# Reading a nanobody interface with a WYL domain-containing protein

The target is a WYL domain-containing protein from Polyangium, and the sequence here may be just one domain of it. The site spans several strands, their neighbouring loops and the end of a helix, mixing hydrophobic and charged side chains.

Target sequence: MQPSKVVEVLEFLVPAADGEELLFRLEVLAHGTGKARRYRCRLYRLESFRFRVPSSKSGGRGRKWEEADYRSWVVDDGLGVDLLSYPSMAKARNAAVRTLKTQLGLP

The starting binder, a 113-residue nanobody: QVQLQESGGGLVQAGGSLRLSCAASGNMEHFGGPGWYRQAPGKEREFVAAIIDLDKNIYADSVKGRFTISRDNAKNTVYLQMNSLKPEDTAVYYCASTMTHYWGQGTQVTVSS

This is the structural model for those sequences.
């Protein structure tokens, strides 16, 4: 088994329709050795998940529940990031960045 | 395992409107990034719209201002309102979320000139 290595990380702010900015992370992954060394990209977005927890500062007599947010990086495989492998880190990164800018109309 | 079923496609003239629906077999509130994707014959699947970070909408540049994504958690359903349709919007439309490995069979949208 030959692991892939994260060799570069870029973060992007992507505007939502309401003007809030959403955080995306692009990882450049290297795999293989020597002349077979190749580079691919993987895109993540920062996503919120909501769950219920017992309140730690309840003012009432019974246990109360409140919503808590949990945030995690999740893979995004739908925003058009190029899945091809490239012989250099710069080519892989630049292809992915161009794809994201074109797909989303970013400057 | 979550199942997503698309409906609402059809044949429409350019300039017309359609509303697509995506019914989920699981609780949609727990899905990360429900969204719409489309694939025209001979082309790669492309992103159309998604709801991410609970309630933030993002759109592909090609559909901004014409398409609106929304959801109704009580009905466990995600919608895509498509207005001002163009022939280049012709495709099979798929509903998905980033946490599913399944794409439904899709619903055909055909926009005639």
């Amino acid at each position: 088994m030959q692991p892939s290595k994260v060799v570069e990380v870029l973060e992007f702010l992507v505007p939502a329709a309401d003007g809030e900015e959403l955080l995306f992370r692009l990882e450049v992954l290297a795999h293989g050795t020597g002349k077979a060394r190749r580079y691919r990209c993987r895109l993540y977005r920062l996503e919120s998940f909501r769950f219920r927890v017992p309140s730690s500062k309840s003012g009432g007599r019974g246990r109360k529940w409140e919503e808590a947010d949990y945030r995690s990086w999740v893979v995004d495989d739908g925003l058009g990031v190029d899945l091809l492998s490239y012989p250099s880190m710069a080519k892989a990164r630049n292809a992915a960045v161009r794809t994201l800018k074109t797909q989303l109309g970013l400057p | 395992q979550v199942q997503l079923q698309e409906s609402g496609g059809g044949l429409v003239q350019a300039g017309g409107s359609l509303r697509l629906s995506c019914a989920a077999s699981g609780n949609m509130e727990h899905f990360g990034g429900p969204g719409w994707y489309r694939q025209a014959p001979g082309k790669e699947r492309e992103f159309v719209a998604a709801i991410i970070d609970l309630d933030k909408n993002i759109y592909a540049d090609s559909v901004k201002g014409r398409f609106t994504i929304s959801r109704d958690n009580a009905k466990n359903t995600v919608y895509l309102q498509m207005n001002s349709l163009k022939p280049e919007d012709t495709a099979v439309y798929y509903c998905a979320s980033t946490m599913t490995h399944y794409w439904g069979q899709g619903t055909q949208v055909t926009v005639s000139s």

Numbering runs sequentially along each chain, without an antibody scheme. Every structure and binding effect here is computed, and none is measured.

At the start, the binder's CDR2 supplies much of the interface, with help from CDR3 and the framework. Each variant makes its replacements in the baseline, the best design so far.

## 1. Positions 33, 58 and 98

Q: What follows from G to N at position 33, I to V at position 58 and T to V at position 98?

A: This variant is expected to be a far weaker binder. In the baseline, G33 grazes target R45 and E47, I58 rests against target A16, and T98 hydrogen-bonds to R45. Valine lacks threonine's hydroxyl, but with no reliable placement for the variant, the cause is uncertain.

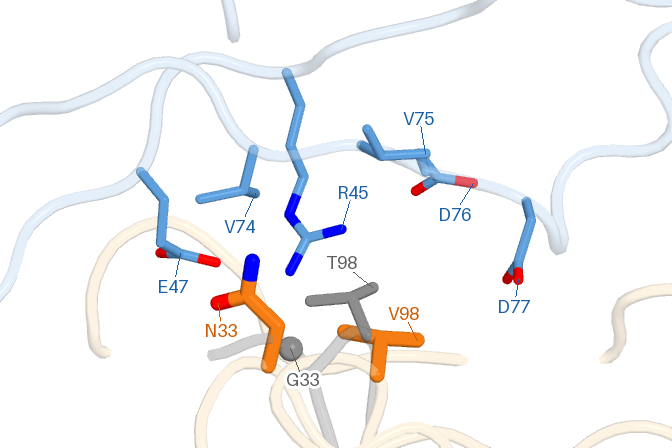
T to V at position 98 and G to N at position 33, laid onto the baseline pose near target R45, E47 and V74, with old side chains gray, new ones orange and target residues blue. In every panel, a dashed line is a polar contact in that particular model; the description keeps to bonds found in a majority of the models.

## 2. Positions 58 and 98

Q: How about I to L at position 58 with T to W at position 98?

A: A far weaker binder is expected, and its pose is uncertain. Leucine stays hydrophobic but changes the shape offered to target A16. Tryptophan puts a bulky ring where a small hydroxyl meets target R45. Either might spoil the fit.

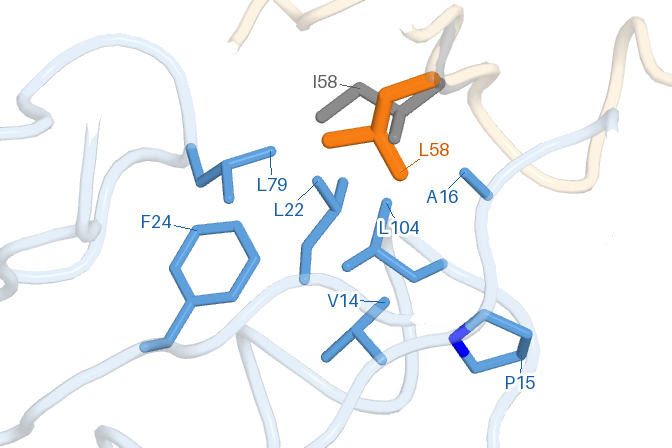
I to L at position 58, with target A16, L22 and F24.

## 3. Positions 58 and 98

Q: And I to Y at position 58 with T to L at position 98?

A: The prediction is a much weaker binder, with no dependable pose. Tyrosine may be awkward beside target A16, and leucine's side chain cannot hydrogen-bond to target R45.

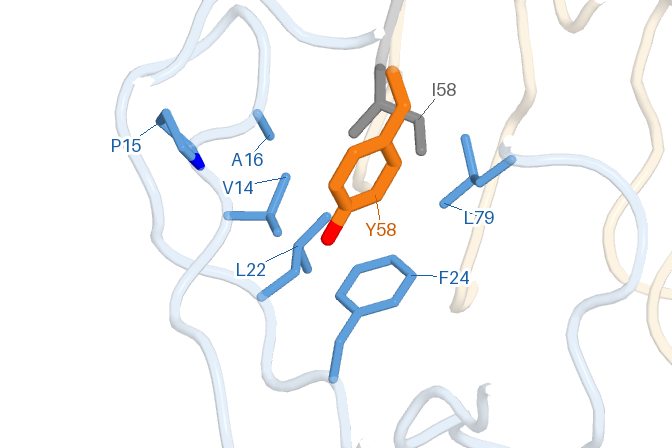
I to Y at position 58, laid onto the baseline pose near target A16, L22 and F24.

## 4. Positions 52, 54 and 98

Q: What happens with I to R at position 52, L to I at position 54 and T to Y at position 98?

A: Expect a far weaker binder. Baseline I52 lies against target L22, F24 and R45, and L54 against target S48. Arginine would bring positive charge to a partly greasy patch that already holds an arginine. That is only a suspicion, since no pose is settled and T98 changes too.

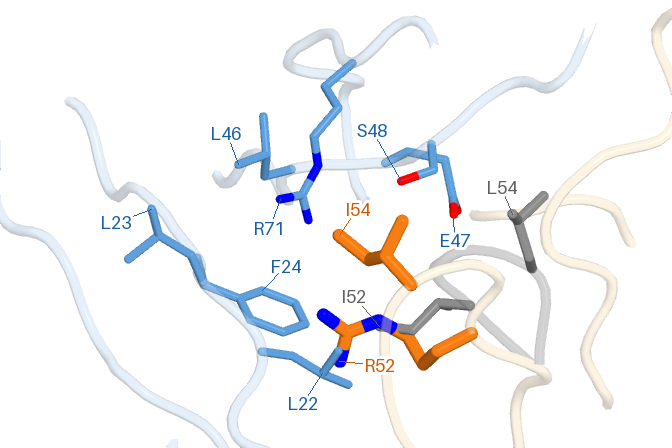
I to R at position 52 and L to I at position 54, laid onto the baseline pose near target L22, F24 and S48.

## 5. Positions 52, 53 and 56

Q: Suppose we combine I to R at position 52, D to E at position 53 and K to R at position 56?

A: The variant is predicted to bind far more weakly and cannot be placed reliably. Baseline D53 hydrogen-bonds to target E47 and S48 and forms a salt bridge with target R71, while K56 pairs with target E20. Both replacements there keep the charge but alter its reach, which may matter alongside the arginine at 52.

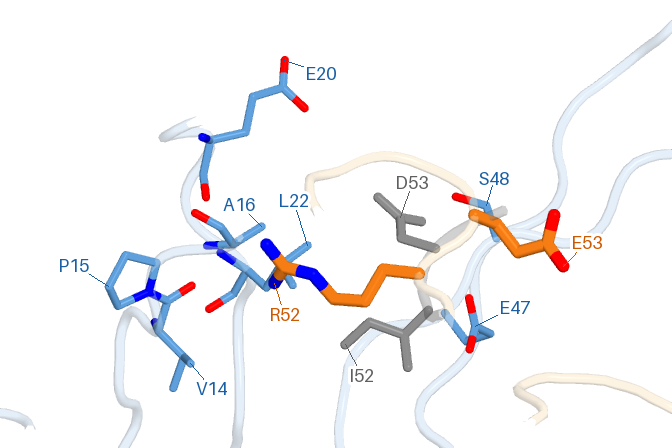
I to R at position 52 and D to E at position 53, laid onto the baseline pose near target L22, E47 and S48.

## 6. Positions 33, 53 and 57

Q: What of G to K at position 33, D to E at position 53 and N to L at position 57?

A: This is expected to be a much weaker binder, with an unresolved pose. Lysine adds length and positive charge near target R45, and glutamate may overshoot D53's partners. Binder N57 bonds to target A17 backbone to backbone, which leucine could in principle preserve.

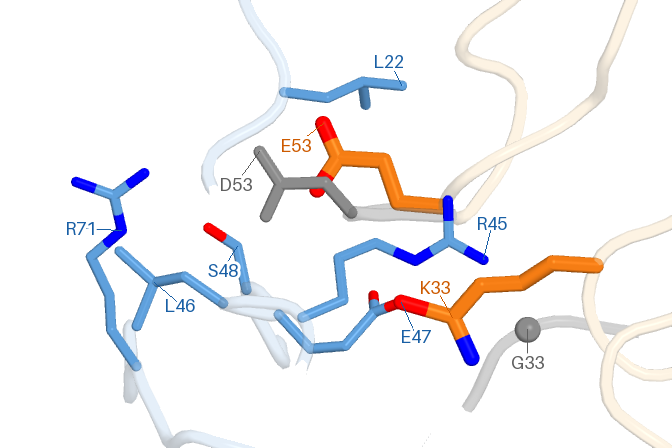
D to E at position 53 and G to K at position 33, with target R45, E47, S48 and R71.

## 7. Positions 58 and 99

Q: Where does I to F at position 58 with M to L at position 99 leave us?

A: With a far weaker binder, by prediction. Baseline I58 touches target A16, and M99 leans on target F49. Both positions stay hydrophobic, so shape may be at issue, but there is no trustworthy pose to confirm it.

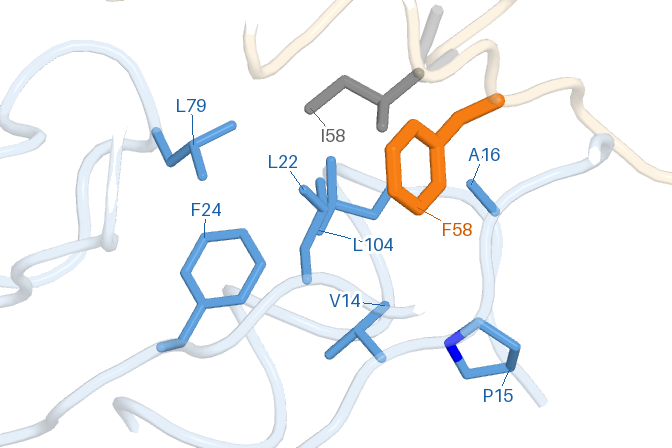
I to F at position 58, with target A16, L22 and F24.

## 8. Positions 32, 58 and 98

Q: What comes of G to I at position 32, I to V at position 58 and T to S at position 98?

A: A far weaker binder is again expected, its placement in doubt. Serine keeps a hydroxyl for target R45, so that group alone does not secure this combination. Isoleucine may restrict the loop where G32 brushes target R45 and E47, and valine offers target A16 less surface.

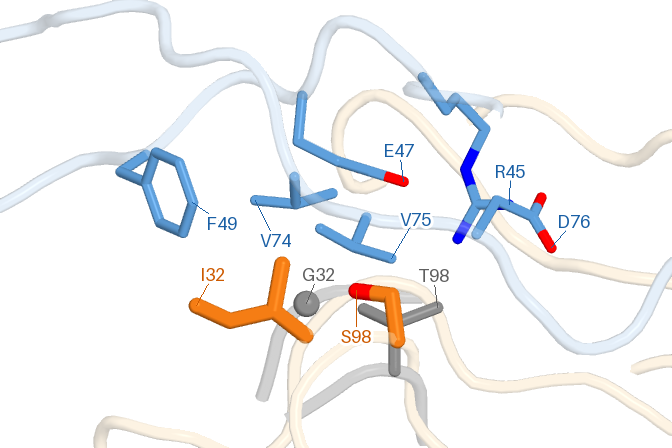
T to S at position 98 and G to I at position 32, with target R45, E47 and V74.

## 9. Positions 52, 56 and 98

Q: How does the binder fare with I to Y at position 52, K to L at position 56 and T to G at position 98?

A: It is expected to be a far weaker binder, and no clear pose emerges. Leucine cannot form K56's salt bridge with target E20, and glycine removes the side chain that reaches target R45. The tyrosine's own effect cannot be separated from these.

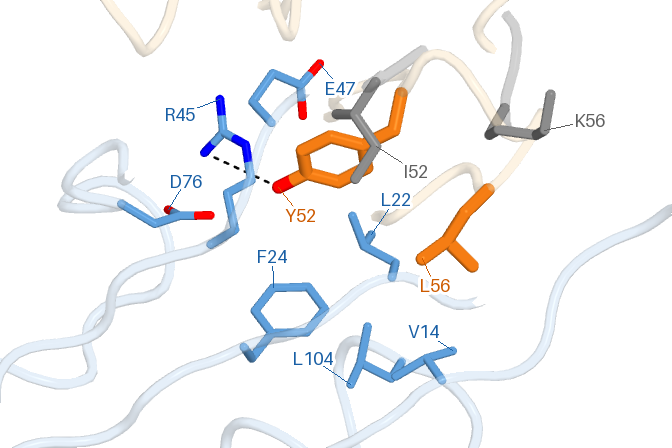
I to Y at position 52 and K to L at position 56, with target L22, F24, R45 and D76.

## 10. Positions 52, 57 and 59

Q: Now take I to Q at position 52, N to D at position 57 and Y to H at position 59: what results?

A: Predicted binding is far weaker, without a credible pose. Glutamine probably covers target L22 and F24 less well than isoleucine. The other replacements alter residues that meet target A17 and may contribute.

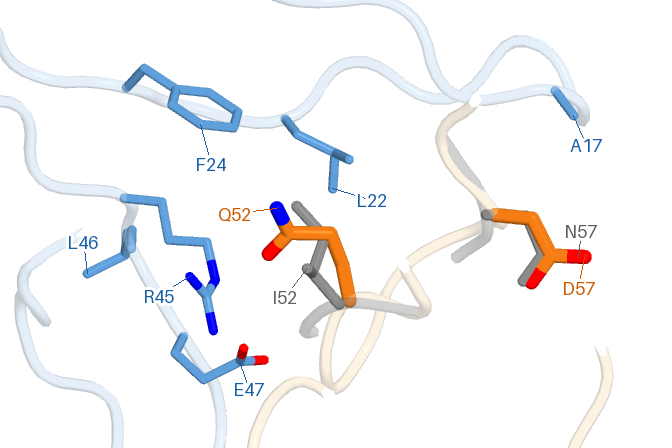
I to Q at position 52 and N to D at position 57, laid onto the baseline pose near target A17, L22 and F24.

## 11. Positions 53 and 98

Q: What about D to G at position 53 with T to G at position 98?

A: We expect a much weaker binder, though where it would sit is unclear. Glycines cannot supply D53's side-chain links to target S48 and R71, or T98's to target R45. They may also loosen both loops.

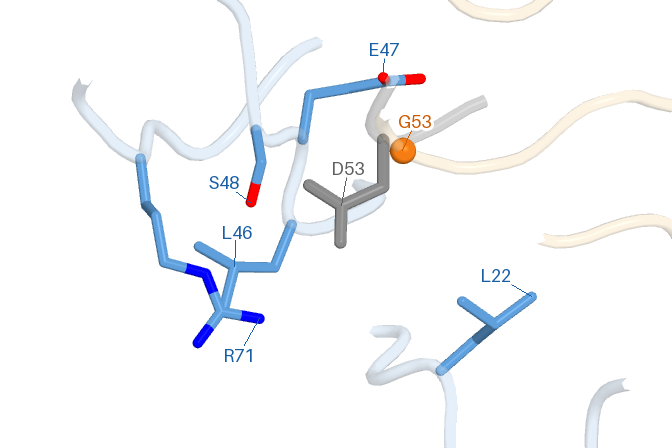
D to G at position 53, with target E47, S48 and R71.

## 12. Positions 52, 59 and 99

Q: What follows from I to Y at position 52, Y to L at position 59 and M to S at position 99?

A: This variant is expected to be a stronger binder, and it becomes the baseline. Y52 keeps isoleucine's contacts with target L22, F24 and R45 and adds a hydrogen bond to target D76. A ring tipped with a hydroxyl suits a greasy patch with an acidic edge.

L59 only skims target A17 and L104, and S99 loses methionine's contact with target F49. Elsewhere, binder E29 now lies against target R50 and bonds to its backbone, while binder D55 comes near the like-charged target E20. Y52 is a plausible source of the gain, but it is not tested alone and appears in variant 9 too, with different partners.

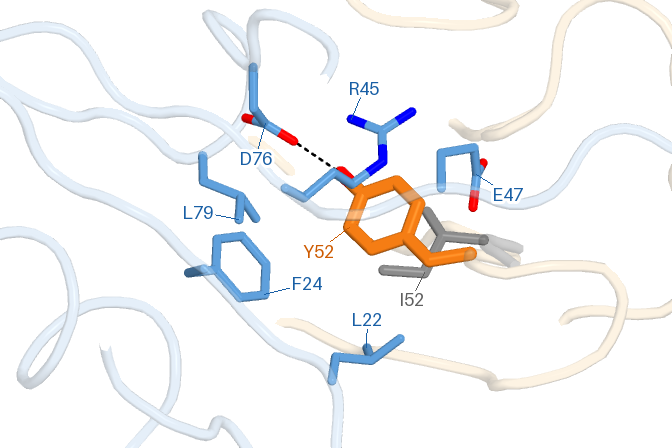
I to Y at position 52, with target L22, F24, R45 and D76.

## 13. Positions 31 and 32

Q: What happens with F to E at position 31 and G to P at position 32?

A: The expectation is a far weaker binder, in a different pose. In the baseline both residues lightly touch target F49, and G32 also grazes target R45 and E47. Neither new residue holds a steady contact. Such light contacts hardly explain the drop, so proline's rigidity or the added charge may be reshaping CDR1.

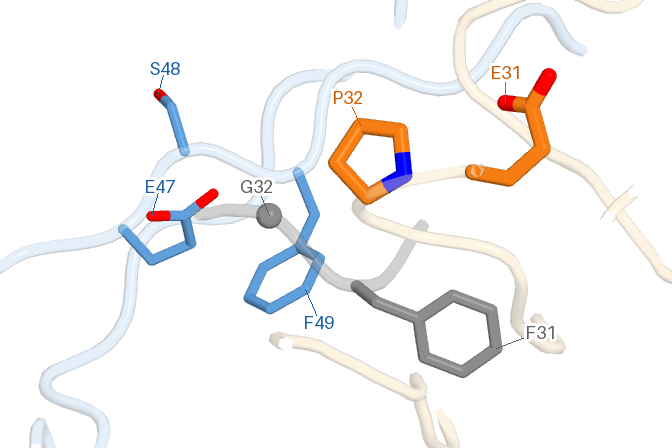
G to P at position 32 and F to E at position 31, with target E47, S48 and F49.

## 14. Positions 33 and 53

Q: And G to N at position 33 with D to L at position 53?

A: A much weaker binder is predicted. N33 gains a hydrogen bond to target R45 but loses glycine's backbone bond to target E47. L53 keeps its backbone bond to E47, removes a like-charge pairing with it and nestles against target L22, E47 and S48. However, it gives up the hydrogen bonding to S48 and the salt bridge with target R71.

Binder E29 and H30 also let go of target R50 and F51, although binder K56 gains a salt bridge with target D18. The lost contacts apparently outweigh the new ones.

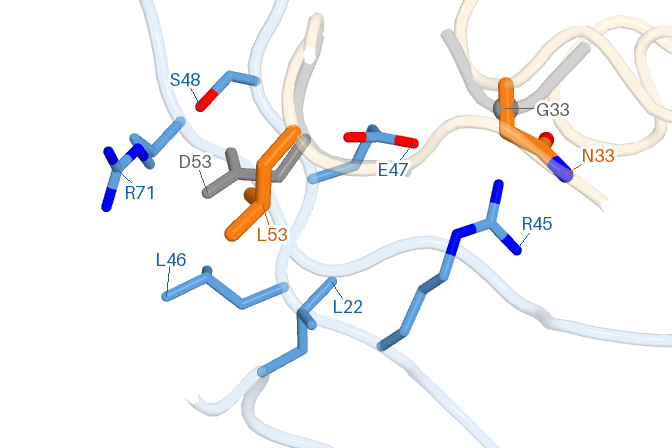
D to L at position 53 and G to N at position 33, with target R45, E47, S48 and R71.

## 15. Positions 30 and 31

Q: How about H to S at position 30 with F to L at position 31?

A: A stronger binder is expected, and both replacements enter the baseline. S30 keeps histidine's contact with target F51 and adds a backbone-to-backbone hydrogen bond with target R50. L31, like phenylalanine, just brushes target F49.

Binder N27 now bonds to R50's backbone, and binder E29 forms a salt bridge with R50 despite nearing the like-charged target E67. Smaller side chains may let CDR1 settle along this strand, though neither replacement can be credited alone.

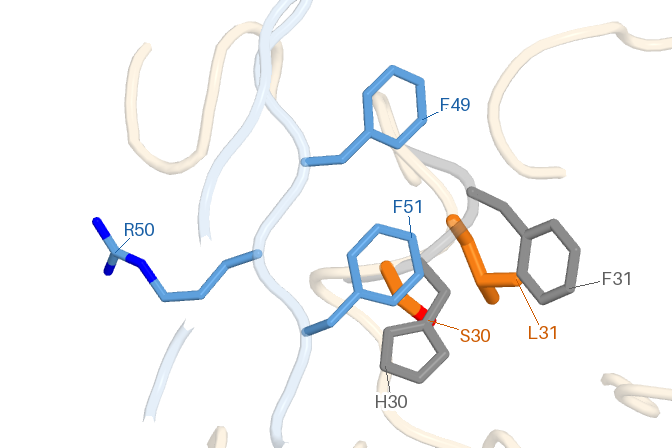
H to S at position 30 and F to L at position 31, with target F49, R50 and F51.

## 16. Positions 33, 53 and 57

Q: What of G to H at position 33, D to L at position 53 and N to Q at position 57?

A: This one is expected to be a far weaker binder, with no convincing pose. Histidine may crowd the spot where G33's backbone meets target E47, and leucine cannot pair with target R71. Whether glutamine disturbs the backbone bond to target A17 is unknown.

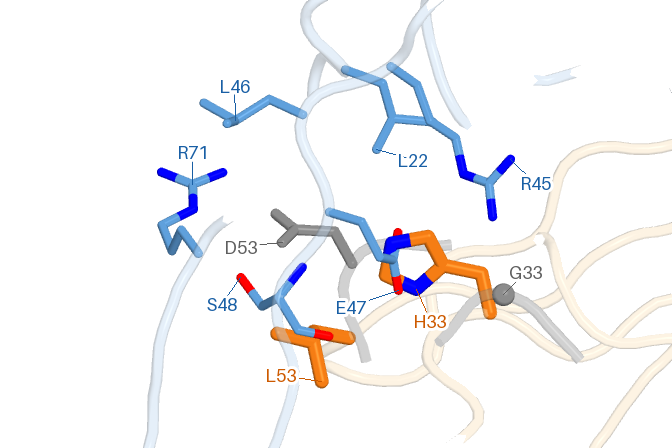
D to L at position 53 and G to H at position 33, laid onto the baseline pose near target E47, S48 and R71.

## 17. Positions 52 and 98

Q: What results from Y to E at position 52 with T to I at position 98?

A: The prediction is a far weaker binder whose position is uncertain. Glutamate removes the ring covering target L22 and F24 and could repel target D76. T98 now rests against target V74 rather than bonding to target R45, so a lost hydrogen bond is no ready explanation for isoleucine's part.

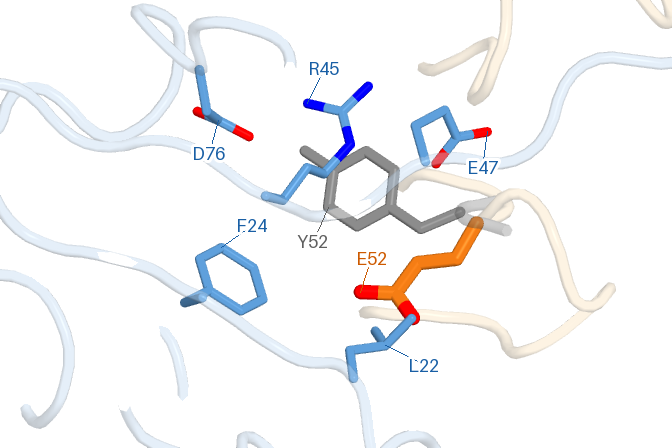
Y to E at position 52, laid onto the baseline pose near target L22, F24, R45 and D76.

## What this target wants from a binder

The best design is variant 15, which carries S30, L31, Y52, L59 and S99. It is expected to be a far stronger binder than the start, and its interface is modelled with confidence.

Final sequence: QVQLQESGGGLVQAGGSLRLSCAASGNMESLGGPGWYRQAPGKEREFVAAIYDLDKNILADSVKGRFTISRDNAKNTVYLQMNSLKPEDTAVYYCASTSTHYWGQGTQVTVSS

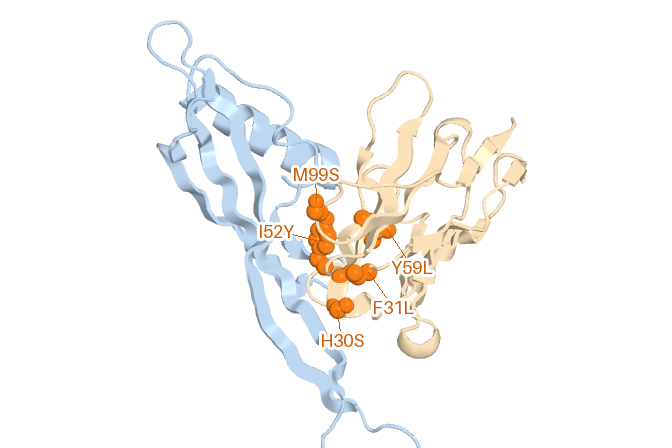
The whole final complex, with the target pale blue, the binder pale orange and side chains that differ from the start as orange spheres.

In CDR2, the predictions favor tyrosine at 52, covering target L22 and F24 while reaching D76. They favor keeping a short acid at 53 for target S48 and R71, lysine at 56 for target E20, N57 against the backbone of target A17, and isoleucine at 58 against target A16 and L22.

In CDR1, they favor backbone bonding along the target's E47 to F51 strand, with glycines at 32 and 33, the S30 and L31 pair, and an acid at 29 facing target R50. T98 is worth keeping beside target V74, whereas M99's contact with target F49 appears dispensable. Framework residues Y37, F47, D61 and K64, never varied, meet the target around G78, L79 and Q103 to G105.

The predictions count against charged residues or glutamine at 52, and against replacing G32, G33, D53, K56, N57, I58 or T98, even with close relatives. Those replacements all come in combination, so these are cautions rather than verdicts on single residues.